Student: What is the target, and where does the binder sit?

Tutor: It is an ArdC-like ssDNA-binding domain-containing protein from Aliarcobacter butzleri, possibly just one domain of it. The site spans a helix near the N-terminus, a further helical stretch and neighbouring strands. All structures and changes in binding here come from computation, not measurement.

Student: The target sequence is MANVVELYLEAVEETVKGISVKGVNKPINGESSREYKGLNSLILFNAIAQNKFDSNKFYSQASLNSEESAYEIKSGEKGIMLFSSKLVETGEVRTKKNSTETYRVQERKLSYYYVFNENQIQLRKGNVA

The starting binder, a nanobody numbered sequentially along its chain, is QVQLVEYGGGSVQAGGYLRLSCVASGSSSRPDIMGWYRQAPGKERELVASIYNDDSRRYADSVKGRFTISRDNAKNTVYLQMNSLKPEDTAVYYCAAFFFEDLDFPYWGQGTQVTVSS

This is the structural model for those sequences.
């Protein structure tokens, strides 16, 4: 299984091959209405075009798998991989150059997660919309 | 504003060598990944080599054993040593820098032409 950095670089290569955004609204998080940025936005533009989705709204797998969700993923649907990162401490402590002052070393960790288009989800049985 | 400038392209005979360099400027932090990509006319841009912040390195199968990526952190420079050059290595070579903090588009240089004659 490819590591997260390999998956990220593969996604970059797919976006540099060209993406059609003709007639497509900017992808948004369907819960927060926030627009996706950067590479994630391009990944979702490509997904809309390739799958011919008629919605620009996307929902995370984690949100959809929550017991509180009114919606579920339709059988056989594949998630779309997006990327996130966060700053984490390494545990190492260093001294600043020409100083007695110290700092905790941090590094940026890349991760991935899955989202689904509104067209890939449906109301859970027994739920009222 | 991050800027990447490539140097070292040119024309050589098959079997020859070139060394490319890419100087990064305008960033307060070091890129998480730096790499070299290439694009020949009528072909898709492809990864040639990349170097990670832990100094691990990756190469396209077509260049393994012939190309070496390296960097000098003090100069914010990444290098590509290209040995045993073949006509199929002819392409525009682009430097790329990736910052995981933004998860934005990679920063690209303007590219440098490498031409290998038979």

What does Y52H/F100Y/D104S do?

Tutor: This variant ranks level with the starting design, which remains the template, our best design so far. In CDR2, His52 only grazes the target's Val5, where tyrosine rested against it. In CDR3, Tyr100 keeps phenylalanine's contacts with the target's Tyr8, Arg108 and Leu110, and its backbone hydrogen bond to Ser85. Position 104 stays peripheral, and the binder's Arg58 gains a hydrogen bond to the target's Asn3.

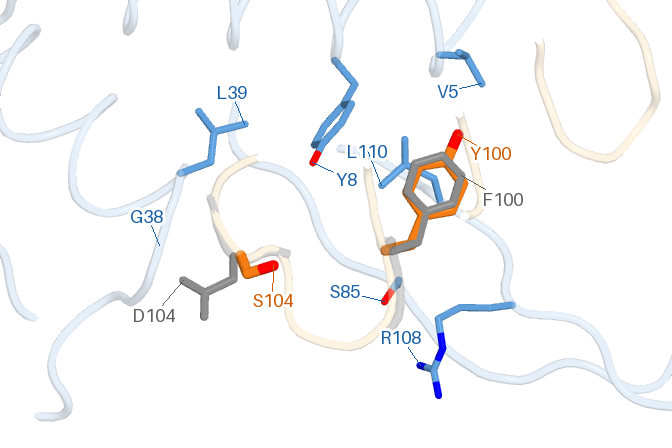
F100Y and D104S near the target's Tyr8, Leu39 and Arg108, with old side chains gray, new ones orange and target residues blue. These views use one predicted model apiece and draw its polar contacts as dashes; a bond that most other predictions lack is treated as absent in the text.

Student: What about D32Y/E101K/L103I?

Tutor: It ranks lower, and no reliable binding arrangement emerges. In the template, Asp32 in CDR1 and Glu101 in CDR3 lie by the target's Arg108, while Leu103 meets its Phe83 and Ser84. Removing both acids and putting a lysine beside that arginine may be unfavorable, but the swaps can't be judged separately.

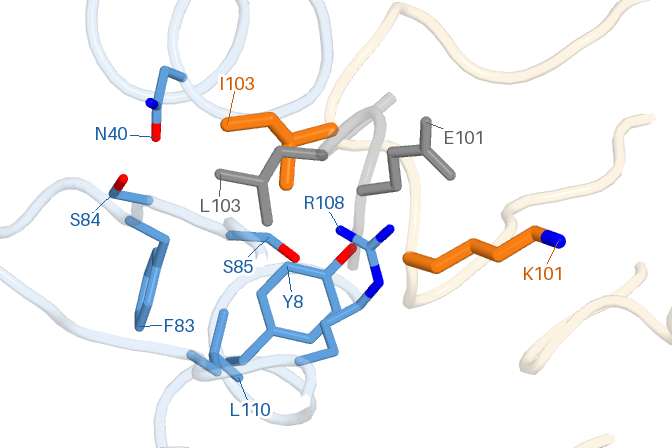
L103I and E101K with the target's Phe83, Ser84 and Arg108.

Student: And F98H/L103I?

Tutor: That is predicted to bind more tightly, and becomes the template. Phe98 in CDR3 lay against the target's Tyr8, Leu9 and Val12. Histidine gives up Leu9 but adds a hydrogen bond to Tyr8, which a phenyl ring cannot form. Ile103 still meets Phe83 and Ser84, though it loses leucine's backbone hydrogen bond to the target's Leu39.

The binder's Phe100 loses contact with Tyr8 while its Ile33 gains it, and framework Leu47 now touches Leu9 and makes a backbone hydrogen bond to Glu13. The fit along the helix may be better, but neither swap can claim the credit alone.

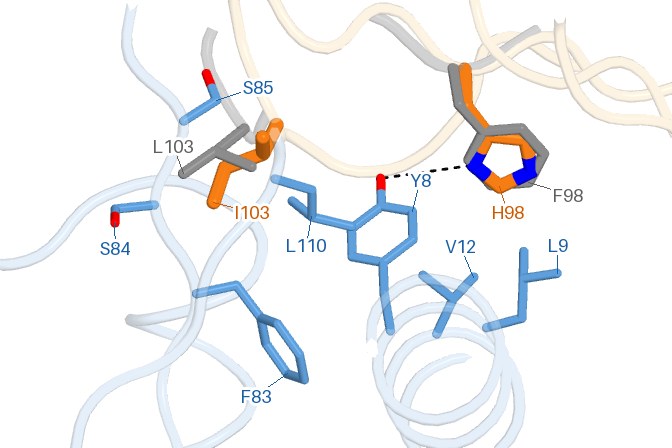
L103I and F98H with the target's Tyr8, Val12, Phe83 and Ser84.

Student: How does I33V/F99N fare?

Tutor: It scores far below the template, with no dependable placement on the target. Ile33 in CDR1 covers the target's Tyr8 and Leu9, and the shorter valine may not reach as well. Phe99 has no consistent target contact, but might support the shape of CDR3 in a way that a small, polar asparagine cannot.

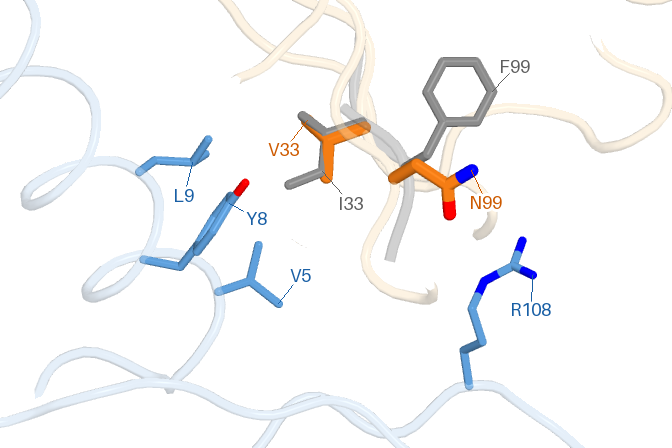
I33V and F99N with the target's Tyr8, Leu9 and Arg108.

Student: What happens with E101I?

Tutor: This swap is predicted to boost binding, so it joins the template. Both glutamate and isoleucine lie against the target's Arg108, but the glutamate showed no salt bridge. Arginine has a hydrocarbon stem, which an uncharged, greasy neighbour may suit better. The binder's Phe100 also regains Tyr8, and Ile103 now nestles against the target's Leu39 with the backbone hydrogen bond restored, although Asp104 loses its contact with the target's Gly38.

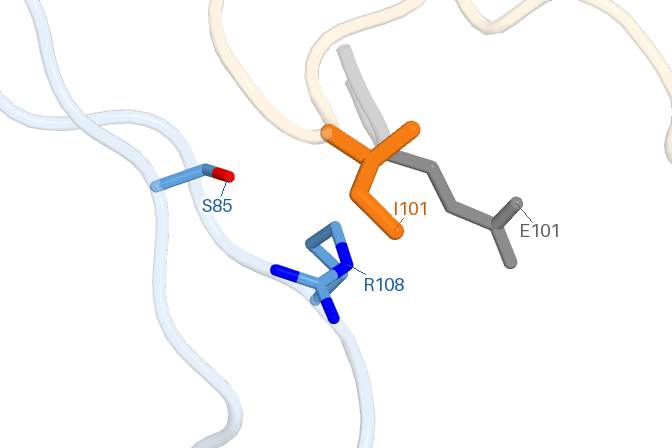
E101I with the target's Ser85 and Arg108.

Student: What comes of I33M/Y52F/F100Y?

Tutor: The variant is expected to be a much weaker binder. Met33 keeps the target's Leu9 but loses Tyr8. Phe52 meets Val5 as tyrosine did, and Tyr100 retains the old contacts while adding the target's Arg108. Since Tyr100 appeared earlier in a neutral variant, suspicion falls on replacing branched isoleucine with flexible methionine, though these modest contact changes hardly explain so large a drop.

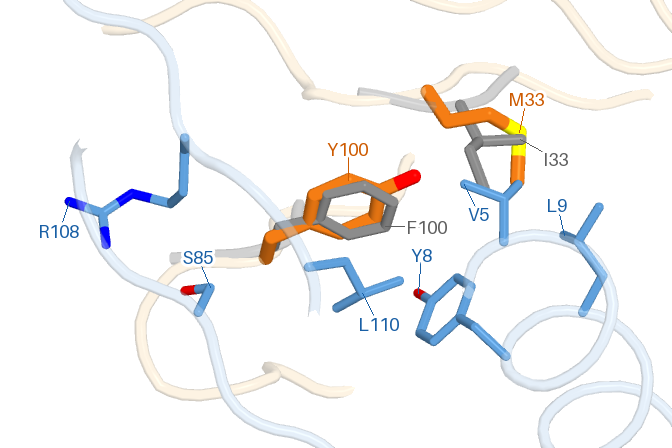
F100Y and I33M with the target's Tyr8, Leu9, Arg108 and Leu110.

Student: And H98Y/F105M?

Tutor: It ranks far lower. Tyr98 touches the target's Tyr8, Leu9 and Val12, but lacks histidine's hydrogen bond to Tyr8. In CDR3, Phe105 sat against the target's Gly38 and Leu42, whereas methionine meets Thr15, Leu39 and Leu42. The binder's Asp104 gains a backbone hydrogen bond to Tyr8, while Ile33 loses touch with that residue. Perhaps the larger ring at 98 disturbs the fit around Tyr8, but methionine could also be responsible.

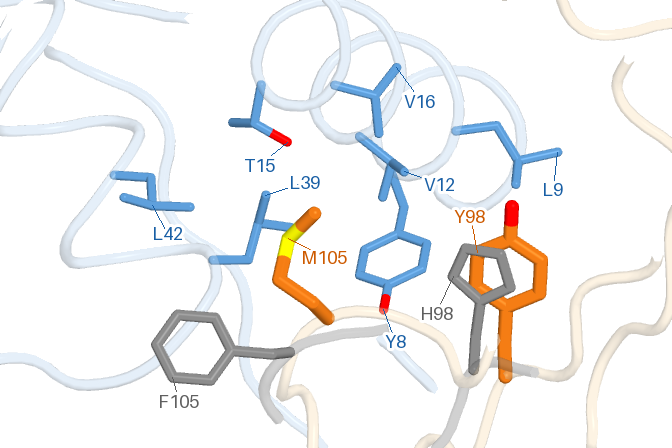
F105M and H98Y with the target's Tyr8, Val12, Thr15 and Leu42.

Student: What does R58K/F100N/F105A do?

Tutor: It is predicted to bind much more weakly, and its position on the target is uncertain. Arg58 in CDR2 only brushes the target's Glu6 and Leu9 in this template. The likelier cost is losing both aromatic rings, Phe100 against Tyr8 and Leu110, and Phe105 against Gly38 and Leu42. Asparagine and alanine offer those surfaces little hydrophobic cover.

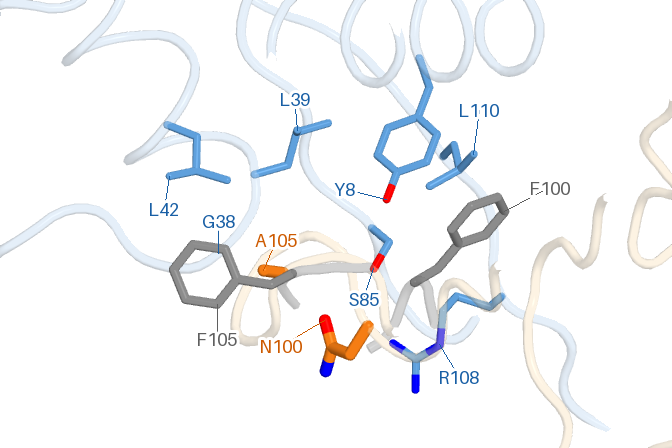
F100N and F105A with the target's Tyr8, Gly38, Leu42 and Leu110.

Student: How about S50I/I101N?

Tutor: This one scores far below the template, again without a trustworthy docked structure. Asparagine would put a polar amide where Ile101 lies along the target's Arg108. Ser50 in CDR2 just skims the target's Leu9, and a bulkier isoleucine might crowd that spot. Either could account for the drop.

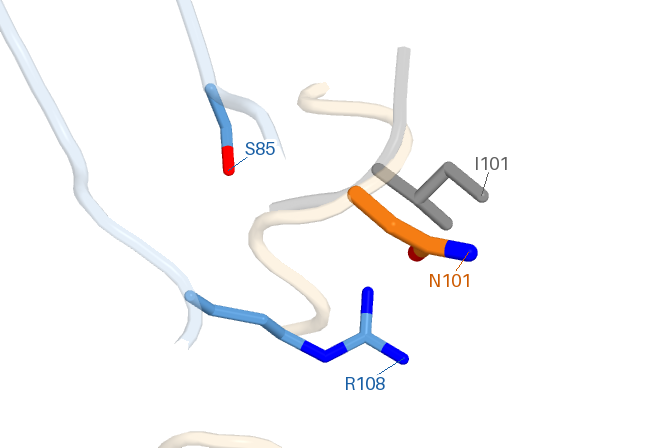
I101N with the target's Ser85 and Arg108.

Student: What about Y52T/D104R/F105V?

Tutor: It is expected to be a stronger binder, and all three swaps go into the template. Thr52 has only a faint contact with the target's Val5, so the tyrosine ring seems dispensable. Arg104, like the aspartate before it, merely brushes the target's Tyr8 and Leu39. Val105 keeps phenylalanine's contacts with Gly38 and Leu42, suggesting that a compact hydrophobic side chain suffices. The contacts don't reveal where the gain comes from.

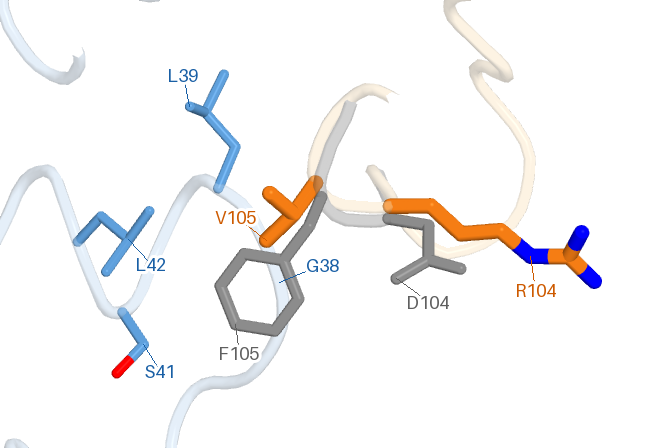
F105V and D104R with the target's Gly38, Leu39 and Leu42.

Student: And D32R?

Tutor: That swap is predicted to diminish binding sharply, leaving no convincing complex. Asp32 hardly touches the target's Arg108, but opposite charges can attract without close contact, and an arginine would repel instead. The aspartate might also help shape CDR1. Either way, a residue at the rim can matter greatly.

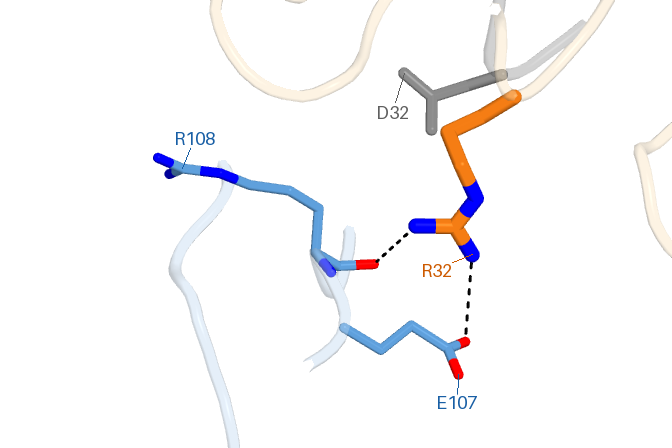
D32R with the target's Glu107 and Arg108.

Student: How does I101R/I103L compare?

Tutor: It ranks lower than the template. Arg101 still lies against the target's Arg108, but brings positive charges close together, echoing the earlier lysine variant. Leu103 keeps Phe83, Ser84 and the backbone hydrogen bond to Leu39, yet loses isoleucine's snug contact with Leu39. The binder's Val105 also slips off Gly38. Repulsion and a looser fit may both contribute.

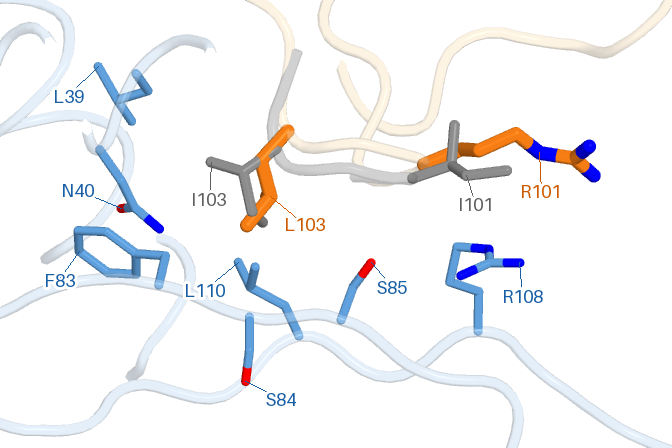
I103L and I101R with the target's Leu39, Phe83, Ser84 and Arg108.

Student: What happens with D32N/S50I/F100L?

Tutor: A much weaker binder is expected. Asn32 stays at the fringe of the target's Arg108, now without a negative charge. Leu100 keeps Tyr8, Leu110 and the backbone bond to Ser85, but loses the ring's contact with Arg108. Ile50 presses on the target's Leu9, while the binder's Ile33 and Leu47 both lose it, so the new contact may simply displace existing ones. No single swap can be blamed.

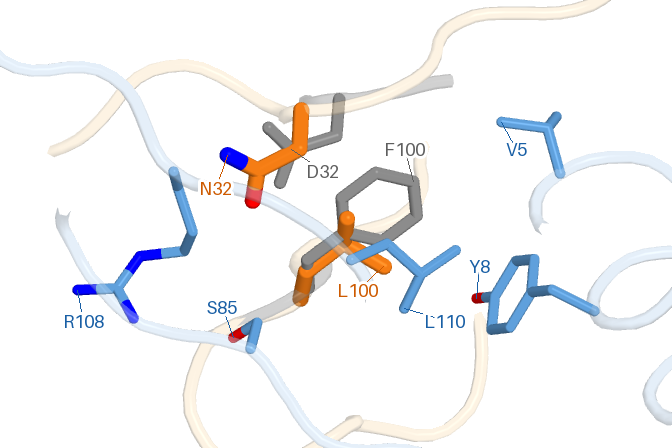
F100L and D32N with the target's Tyr8, Arg108 and Leu110.

Student: What does R104K do?

Tutor: It scores about the same, so the template keeps arginine. Both side chains are long and positive, and both only graze the target's Tyr8 and Leu39, which fits a position making no specific interaction.

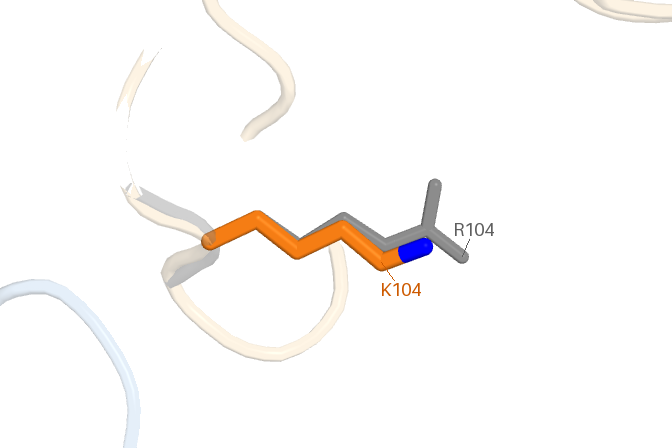
R104K, with no target residue near enough to be drawn.

Student: And R58K?

Tutor: Predicted binding is essentially unchanged, and Arg58 stays. In this template it forms a salt bridge with the target's Glu6, hydrogen bonds to Asn3 and rests against Val5. Lysine keeps only a faint contact with Glu6. Those interactions look valuable but apparently add little, though the retained positive charge may still help.

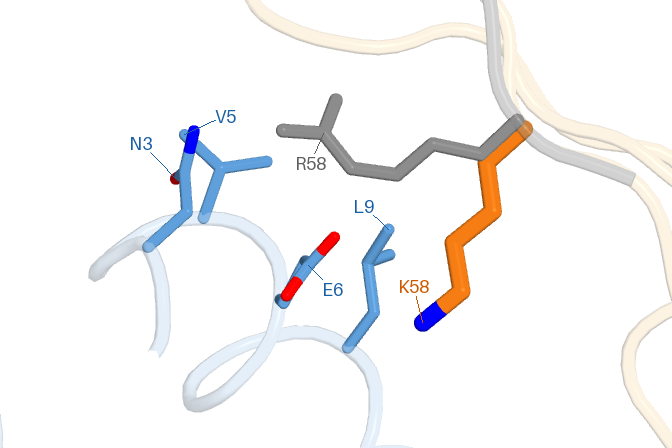
R58K with the target's Asn3, Val5 and Glu6.

Student: Which design comes out best overall?

Tutor: The one carrying Y52T/F98H/E101I/L103I/D104R/F105V. It ranks far higher than the start, and its interface is predicted with confidence.

Its sequence is QVQLVEYGGGSVQAGGYLRLSCVASGSSSRPDIMGWYRQAPGKERELVASITNDDSRRYADSVKGRFTISRDNAKNTVYLQMNSLKPEDTAVYYCAAHFFIDIRVPYWGQGTQVTVSS

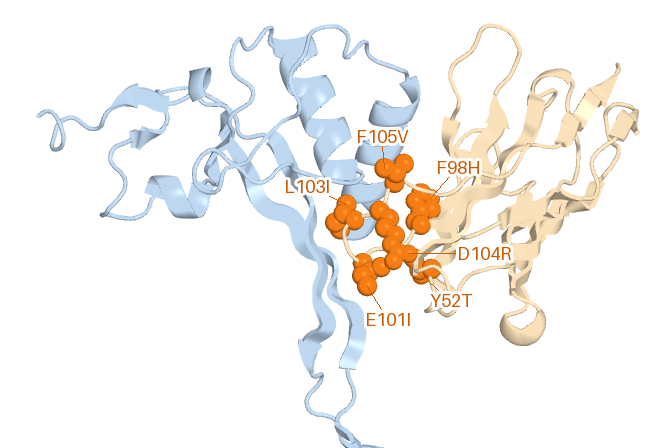
The whole final complex, with the target pale blue, the binder pale orange and side chains that differ from the start as orange spheres.

Student: So what does this target want from a binder?

Tutor: The predictions favor a mostly hydrophobic surface led by CDR3. Along the target's helix, they favor the binder's Ile33 over Tyr8 and Leu9, and His98 hydrogen bonding to Tyr8, with Leu47, Pro106 and Trp108 extending the contact. Toward the strands, they favor an aromatic ring at binder position 100, against Tyr8, Arg108 and Leu110, and isoleucine at 101 along Arg108. Compact, branched Ile103 and Val105 suit the patch formed by the target's Gly38, Leu39, Leu42 and Phe83. Binder positions 58 and 104 accept arginine or lysine, and 52 needs no ring.

They also favor keeping Asp32 and avoiding positive charge near the target's Arg108. Bulk at binder position 50, small polar residues at 99 to 101, and replacements for Ile33 all look risky, though those swaps appear only in combination with others.